# Fitting a minibinder to tubulin-specific chaperone A

A helical surface that mixes acidic side chains with leucines, valines and tyrosines poses a chemical problem: a binder must cover the nonpolar groups without stripping water from charges it cannot pair. Tubulin-specific chaperone A from Acytosteliales presents such a surface, here to a 72-residue minibinder. Every structure and binding outcome below is a computational prediction, not a measurement.

Target sequence: MVLVSKSSTLASDLNRNLKVKIDSLKRLEKDYKYYQKELEEQKNTVQQFKNDSTKDEYDVKKQVEILDENKTMIIDTVKRLTDSVNILTDFLDDNQDKTESLEQYNEALELVERLYSEYLDGN

Starting binder: SREEVIRKIREYNAIGAEFSKNADPELLERLEAVLEEIDEGVKSQSPELRDYVAQTLRPFLKVARMAVKRAQ

This is the structural model for those sequences.
Amino acid sequence: MVLVSKSSTLASDLNRNLKVKIDSLKRLEKDYKYYQKELEEQKNTVQQFKNDSTKDEYDVKKQVEILDENKTMIIDTVKRLTDSVNILTDFLDDNQDKTESLEQYNEALELVERLYSEYLDGN
Amino acid sequence: SREEVIRKIREYNAIGAEFSKNADPELLERLEAVLEEIDEGVKSQSPELRDYVAQTLRPFLKVARMAVKRAQ
């Protein structure tokens, strides 16, 4: 569909884009926290099975496989979160003179700052 | 050396934590200086460490610049 660009819609487009990016990032953060909690619970479950004389080698192996899947989900979610934080940061930086006036600018800036410091620390 | 780069990264992160409490231009200046040293040191390091600098440390500096500008 060919869109007719109107000058009066630029701020509206930026507001919509910013809101979408914030909402998407918040969902990814929620997913990350969920998978972290699930990972810790599964670590405990594996340990419980290893210490349970009623569980055989196969039972333990199944729980370890679930743990490995949880680890894979964490890795994937961290990659998605990192990408999303960087996309939002670039969006704010690329059009700073226009994005500074947006209602959610301060919310977005605080969000990316916090996530870089809390969840995206590397090695 | 890897140890020196890791020490500089820890310094950067410590300054960043302090910056998050109060967007002080002096802290921004220190972040920029330390990151420049990290950039030089990381050239000879593993791809994983270089990616961490590029994907996390440098983007945080972009945010820090915006935060200082906002506070003025």
């Amino acid at each position: 569909m060919v869109l007719v660009s109107k000058s009066s819609t630029l701020a509206s487009d930026l507001n919509r884009n910013l809101k979408v990016k914030i909402d998407s990032l918040k969902r990814l953060e929620k997913d990350y926290k969920y998978y972290q909690k699930e990972l810790e619970e599964q670590k405990n479950t594996v340990q419980q099975f290893k210490n349970d004389s009623t569980k055989d080698e196969y039972d333990v192996k199944k729980q370890v496989e679930i743990l490995d899947e949880n680890k894979t989900m964490i890795i994937d979610t961290v990659k998605r979160l990192t990408d999303s934080v960087n996309i939002l940061t670039d969006f704010l930086d690329d059009n700073q003179d226009k994005t500074e006036s947006l209602e959610q600018y301060n919310e977005a800036l605080e969000l990316v700052e916090r996530l870089y410091s809390e969840y995206l620390d590397g090695n | 050396s890897r140890e020196e780069v890791i020490r500089k990264i820890r310094e950067y992160n410590a300054i960043g934590a302090e910056f998050s409490k109060n967007a002080d231009p002096e802290l921004l200046e220190r972040l920029e200086a330390v990151l420049e040293e990290i950039d030089e040191g990381v050239k000879s390091q593993s791809p994983e460490l270089r990616d961490y600098v590029a994907q996390t440390l440098r983007p945080f500096l972009k945010v820090a610049r915006m935060a200082v500008k906002r506070a003025q």

Each round alters the reference, meaning the best design so far, and its changes are carried forward only if computed binding goes up. Residues numbered up to 72 in this account belong to the binder, and all higher numbers belong to the target.

## Round 1: Ser20→Asn/Thr56→Phe

With Ser20→Asn/Thr56→Phe, computed binding goes down. Both original residues only graze the target. Asn20, in helix 1, now hydrogen-bonds to target Ser117, and Phe56, in helix 3, reaches Thr82 and Tyr119, while binder Met66 loses Asp93. Added contacts evidently need not improve the overall fit, though neither change can be blamed individually.

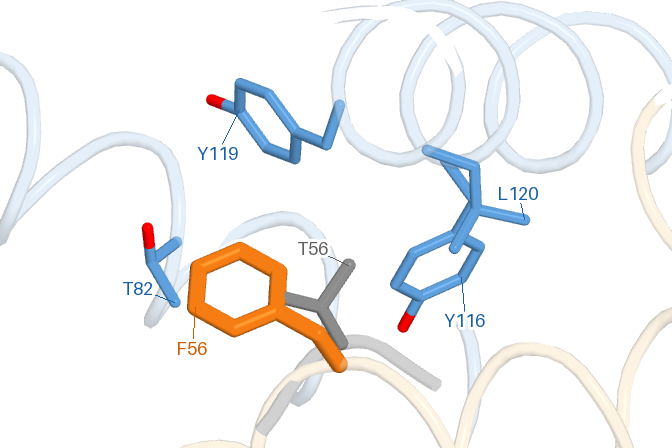
Thr56→Phe is shown with the old side chain in gray, the new in orange, and target Thr82, Tyr116, Tyr119 and Leu120 in blue. Each close-up shows one of several predicted models, with close polar atoms joined by dashes; the discussion ignores those that don't recur across predictions.

## Round 2: Met66→Tyr

Met66→Tyr sends computed binding sharply down. The helix 3 methionine nestles among target Leu92, Asp93, Gln96 and Leu109, whereas the tyrosine variant has no reliably predicted placement. A flexible thioether can probably follow contours that a broad, rigid ring cannot.

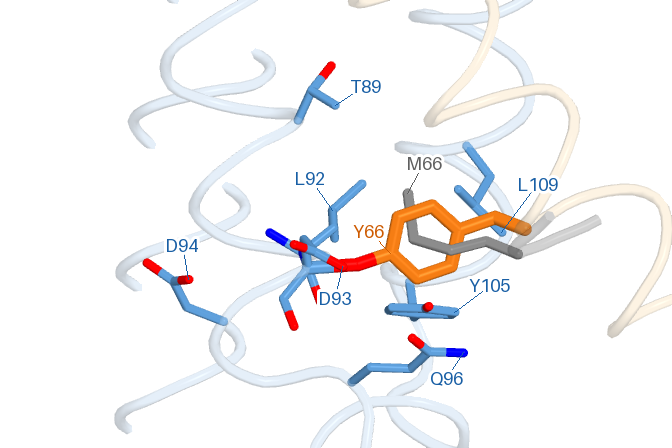
Met66→Tyr is shown with target residues including Leu92, Asp93, Gln96 and Leu109.

## Round 3: Pro59→Glu

After Pro59→Glu, computed binding goes down steeply. The proline, in helix 3, rests against target Asn86 and Tyr116; with glutamate, the arrangement of the complex becomes uncertain. Losing the compact ring may spoil the fit, and a negative charge near target Asp90 could add to the cost.

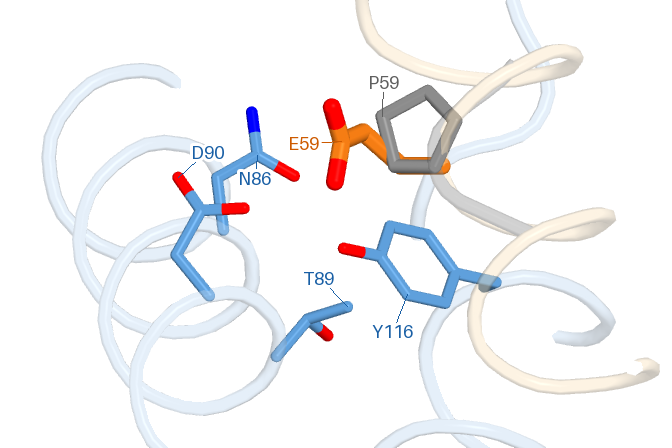
Pro59→Glu is overlaid on the earlier design's pose, beside target Asn86, Thr89, Asp90 and Tyr116.

## Round 4: Gln55→Asn

Gln55→Asn leaves computed binding about level, so the reference keeps glutamine. Either residue at this helix 3 position makes a backbone hydrogen bond to target Asn86. Shortening a side chain need not disturb a main-chain bond, which may explain the tolerance.

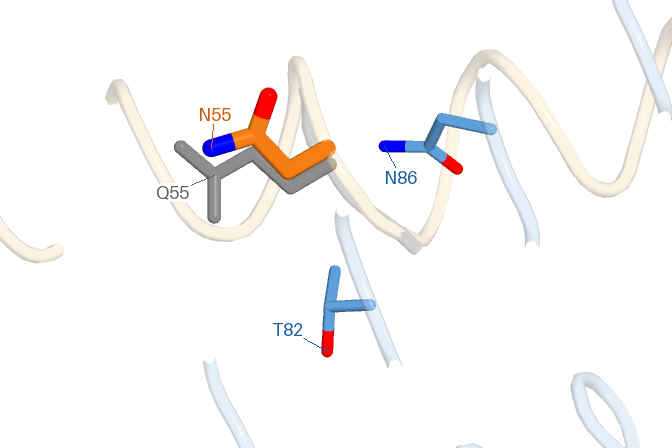
Gln55→Asn appears beside target Thr82 and Asn86.

## Round 5: Pro59→Ile

Computed binding goes far down with Pro59→Ile. In place of proline's contacts with target Asn86 and Tyr116, no dependable interface emerges. Since isoleucine is nonpolar, charge alone cannot explain this position's sensitivity. Proline's shape, or its restriction of the backbone, is the likelier requirement.

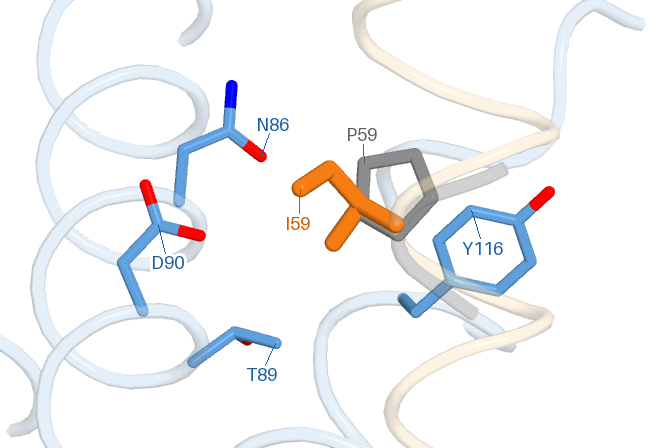
Pro59→Ile appears with target Asn86, Thr89, Asp90 and Tyr116.

## Round 6: Pro59→Ala

With Pro59→Ala, computed binding goes down by a wide margin. Alanine still touches target Tyr116 but gives up Asn86. Because alanine is small and normally favors helices, the result suggests that the ring itself matters, beyond simply avoiding bulk.

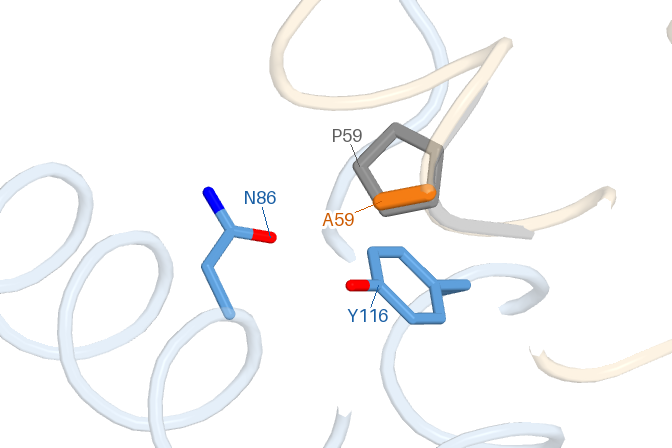
Pro59→Ala is drawn with target Asn86 and Tyr116.

## Round 7: Tyr52→Glu/Pro59→Glu

Tyr52→Glu/Pro59→Glu drives computed binding far down. In the reference, Tyr52 of helix 3 brushes target Leu120 and Asn123, and Pro59 meets Asn86 and Tyr116. The variant cannot be positioned with confidence. Pro59→Glu was similarly damaging alone, so the effect of replacing Tyr52 remains unknown.

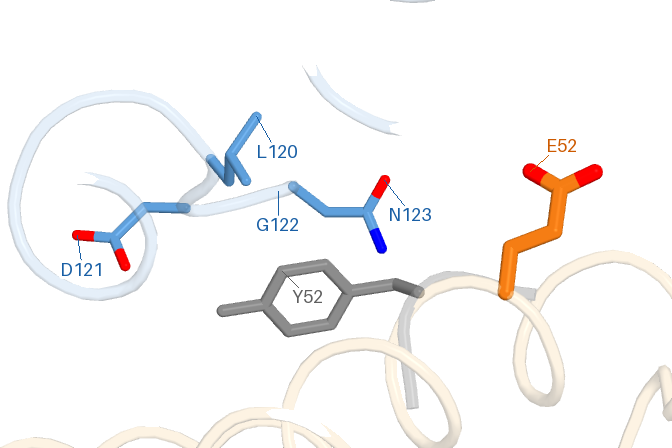
Tyr52→Glu is overlaid on the earlier design's pose, near target Leu120, Asp121, Gly122 and Asn123.

## Round 8: Ala67→Lys

With Ala67→Lys, computed binding goes up, and this variant becomes the reference. Alanine, in helix 3, scarcely reaches target Leu109. Lysine lies along Leu109 and Glu113 and forms a salt bridge with the latter, although binder Val63 loses Thr89. Lysine appears to suit this mixed patch because its hydrocarbon stem covers the leucine while its charged tip pairs with the acid.

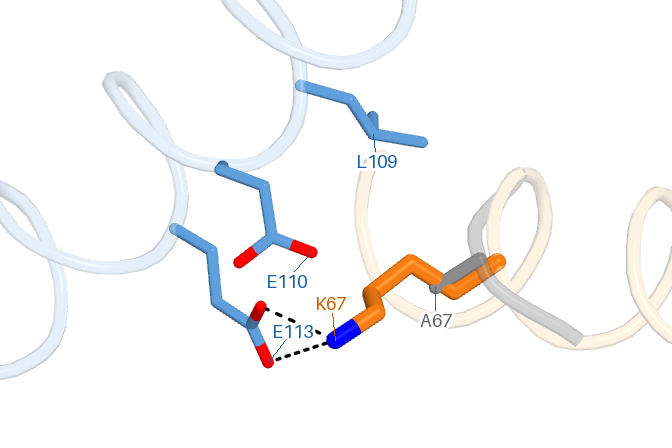
Ala67→Lys is shown with target Leu109, Glu110 and Glu113.

## Round 9: Leu49→Thr/Met66→Gln

Computed binding goes down after Leu49→Thr/Met66→Gln. Position 49, in helix 3, has no lasting target contact in either form. Gln66 keeps target Leu109, touches Gln96 and hydrogen-bonds to Tyr105, but lacks methionine's contacts with Leu92 and Asp93; binder Lys69 also loses Gln96. Poorer nonpolar coverage is a plausible cause, though Thr49 might separately weaken the binder's helix.

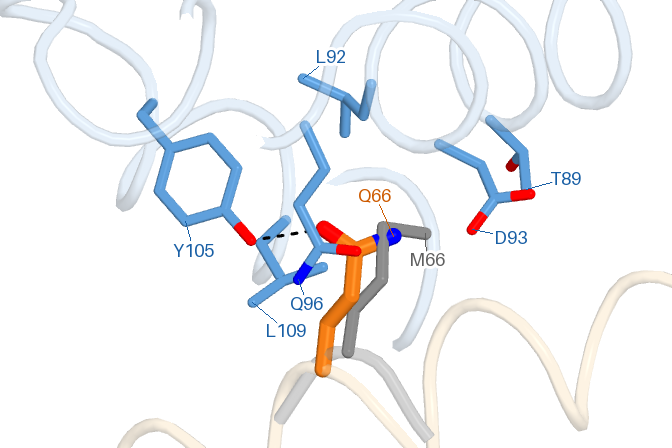
Met66→Gln appears among target residues including Leu92, Asp93, Gln96, Tyr105 and Leu109.

## Round 10: Pro59→Ala/Arg70→Thr

Pro59→Ala/Arg70→Thr brings computed binding down. Ala59 again loses target Asn86. Near the end of helix 3, Thr70 stays against Tyr105 and hydrogen-bonds to it, replacing arginine's bond to Asn106. Removing the proline could account for the decline, so this pair says little about threonine.

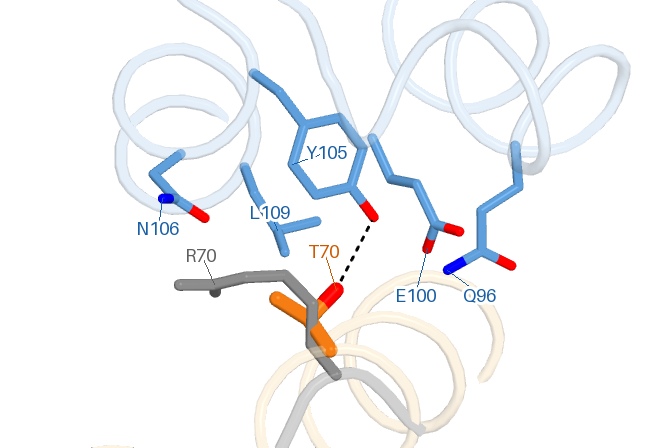
Arg70→Thr is drawn with target residues including Glu100, Tyr105 and Asn106.

## Round 11: Gln55→Lys/Leu57→Pro

After Gln55→Lys/Leu57→Pro, computed binding goes up, and both helix 3 changes enter the reference. Lys55 retains the backbone hydrogen bond to target Asn86 and gains contact with Thr82, while dropping a further bond that glutamine made to Asn86. Leu57 skimmed Leu120, and Pro57 has no consistent partner. Lysine may suit the acidic surroundings, or proline may reshape the helix, but their contributions cannot be separated here.

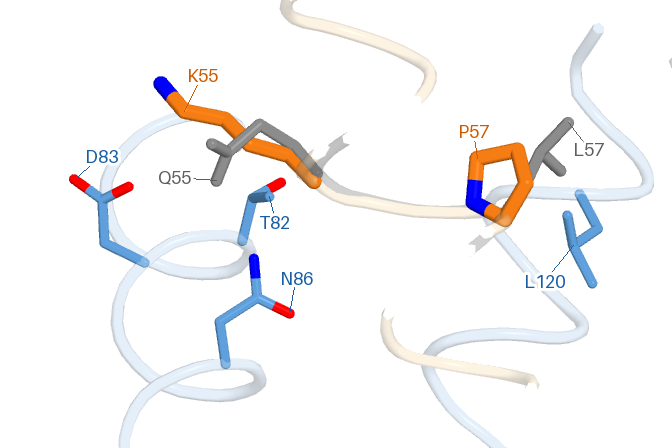
Gln55→Lys/Leu57→Pro is shown with target Thr82, Asp83, Asn86 and Leu120.

## Round 12: Phe19→Trp/Lys55→Asn

With Phe19→Trp/Lys55→Asn, computed binding goes down. The larger ring in helix 1 settles against target Glu113, which phenylalanine only grazed. Asn55 keeps Thr82 and hydrogen-bonds to Asn86, though no longer through its backbone, and binder Lys67 gains a salt bridge to Glu110. These contacts do not explain the decline.

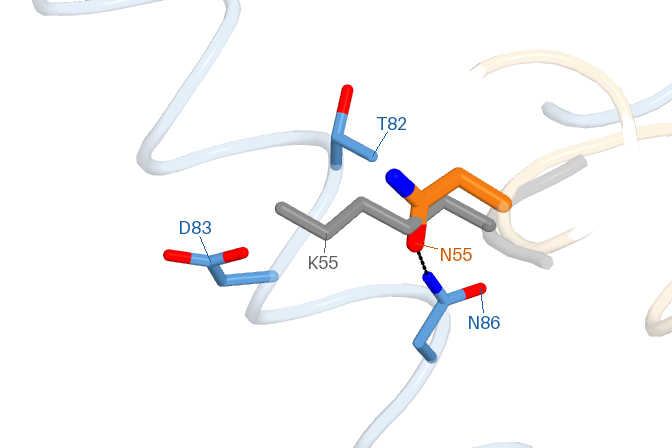
Lys55→Asn appears beside target Thr82, Asp83 and Asn86.

## Round 13: Arg70→Glu

Arg70→Glu moves computed binding up and is carried forward. Arginine leaned on target Tyr105 and hydrogen-bonded to Asn106 and the backbone of Glu100. Glutamate keeps the Tyr105 contact and hydrogen-bonds there instead, despite lying near the like charge of Glu100.

The far end of the interface also rearranges. Binder Tyr12 and Asn13, in helix 1, now meet target Tyr116, with Asn13 forming a hydrogen bond. Meanwhile, binder Ser20 loses its bond to Glu113, Lys55 leaves Thr82, and Pro59 leaves Tyr116. The benefit may therefore come from reseating the whole binder as much as from local chemistry.

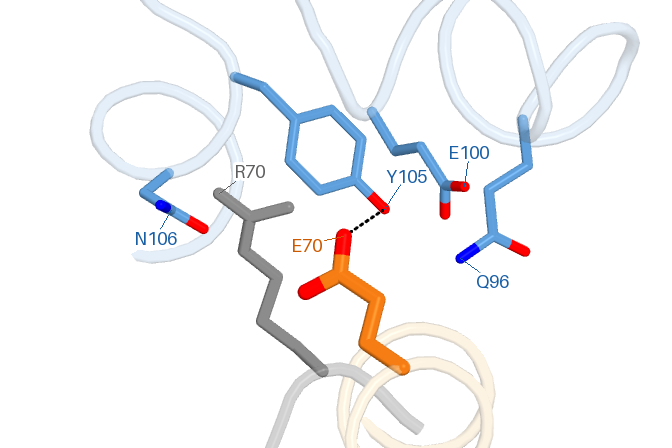
Arg70→Glu is shown with target Gln96, Glu100, Tyr105 and Asn106.

## Round 14: Lys55→Asn

When Lys55→Asn is made alone, computed binding goes sharply down. Asparagine preserves the backbone bond to target Asn86, bonds to it further and touches Thr82, so the contacts offer no explanation. Since the neutral glutamine and asparagine were interchangeable earlier, lysine's longer-range attraction to an acidic target is a reasonable inference.

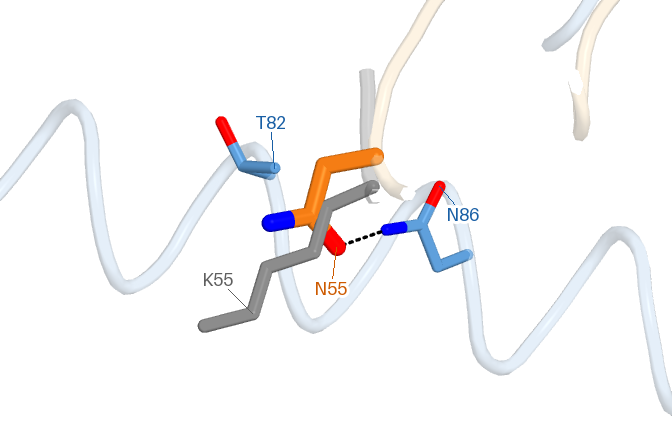
Lys55→Asn is drawn with target Thr82 and Asn86.

## Round 15: Phe60→Met

Computed binding goes down with Phe60→Met. The helix 3 phenylalanine spans target Glu113 and Tyr116, while methionine keeps only Tyr116. Binder Lys55, Pro59 and Lys62 gain contacts, but Tyr12 and Asn13 let go of Tyr116. The flat ring may support the orientation that brings helix 1 onto that tyrosine.

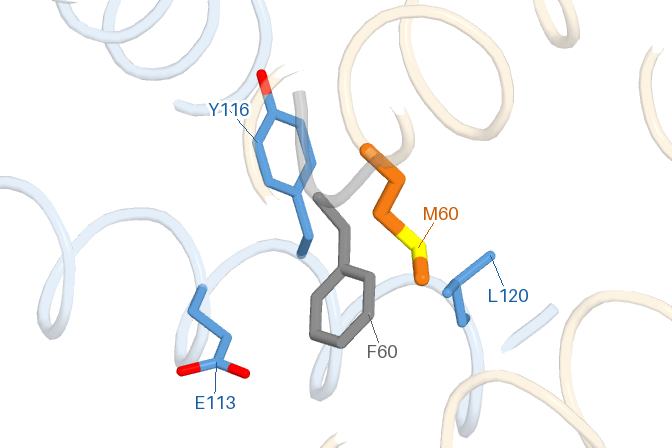
Phe60→Met appears with target Glu113, Tyr116 and Leu120.

## Round 16: Met66→Glu

Met66→Glu takes computed binding far down. Methionine's seat among target Leu92, Asp93, Gln96 and Leu109 gives way to a complex too uncertain to interpret. A carboxylate here would probably have to shed water beside the leucines while being repelled by Asp93.

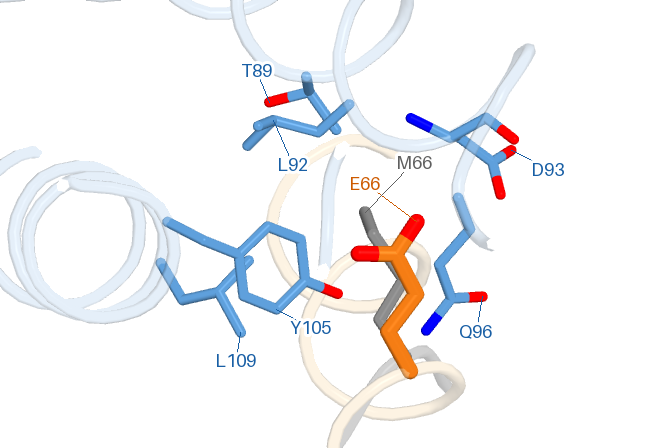
Met66→Glu is overlaid on the earlier design's pose, among target residues including Leu92, Asp93, Gln96 and Leu109.

## Round 17: Thr56→Val

After Thr56→Val, computed binding goes down. Threonine touches target Tyr116 and Leu120, but valine retains only Leu120. Binder Tyr12 and Asn13 lose Tyr116 as Pro59 and Val63 gain it, and Lys69 pairs with Glu100. Valine is similar in shape, with a methyl replacing the hydroxyl, so that hydroxyl may help set the arrangement around Tyr116.

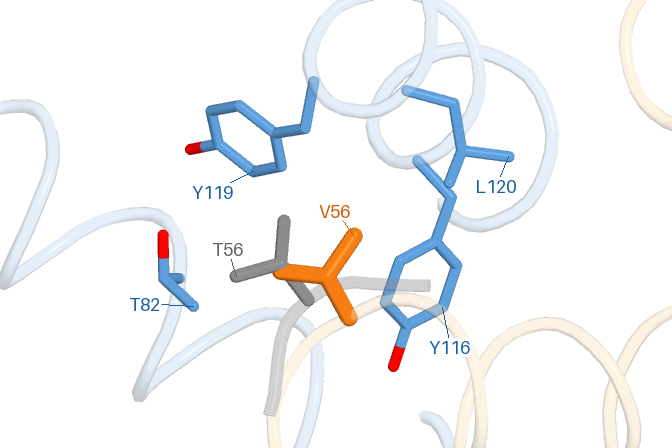
Thr56→Val is shown with target Thr82, Tyr116, Tyr119 and Leu120.

## Round 18: Asn13→Gln

Asn13→Gln brings computed binding down. Asparagine fits against target Tyr116 and Asp121, hydrogen-bonding to the tyrosine and to the aspartate's backbone. Glutamine merely brushes Asp121, and binder Tyr12, Thr56 and Pro57 lose Tyr116, while Ser20, Lys55 and Pro59 regain earlier contacts. The extra methylene probably carries the amide out of bonding position.

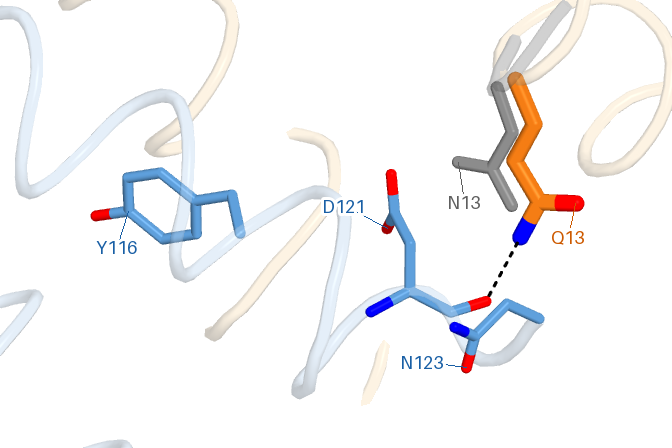
Asn13→Gln appears beside target Tyr116, Asp121 and Asn123.

## What this target wants from a binder

The best design is the reference from round 13, carrying Gln55→Lys/Leu57→Pro/Ala67→Lys/Arg70→Glu. Its computed binding is far above that of the starting binder, and its interface is predicted with confidence.

Final binder: SREEVIRKIREYNAIGAEFSKNADPELLERLEAVLEEIDEGVKSQSPELRDYVAKTPRPFLKVARMKVKEAQ

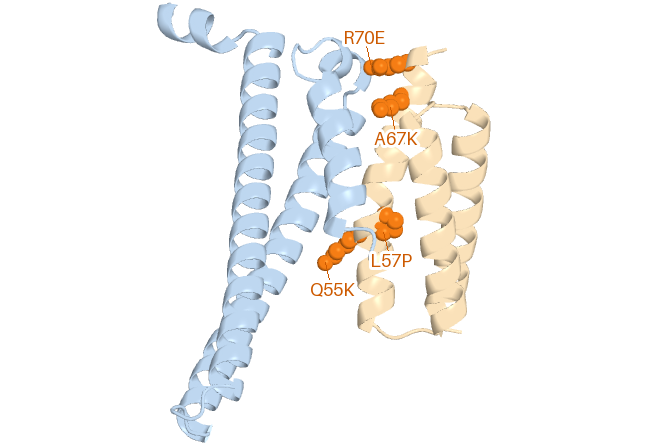
The final complex shows the target in pale blue and the binder in pale orange, with side chains that differ from the start as orange spheres.

The predictions favor an interface carried by helix 3, with closely fitted nonpolar side chains: proline at 59 against target Val85, Asn86 and Thr89, phenylalanine at 60 against Glu113 and Tyr116, and flexible methionine at 66 beside Leu92 and Leu109. Binder Val63 and the salt bridge from Lys62 to target Asp90 also line this face, though neither position was varied.

Around these, the predictions favor lysine at 67 to pair with target Glu110 and Glu113, lysine at 55 (tested only alongside Pro57), and glutamate at 70 to bond with Tyr105. Near target Tyr116, they prefer the short polar side chains of Asn13 and Thr56, with Tyr12 also in contact.

They disfavor replacing Pro59, placing a bulky ring or an acid at 66, exchanging Lys55 for asparagine, and drawing helix 1 away from target Tyr116, even when new contacts appear elsewhere.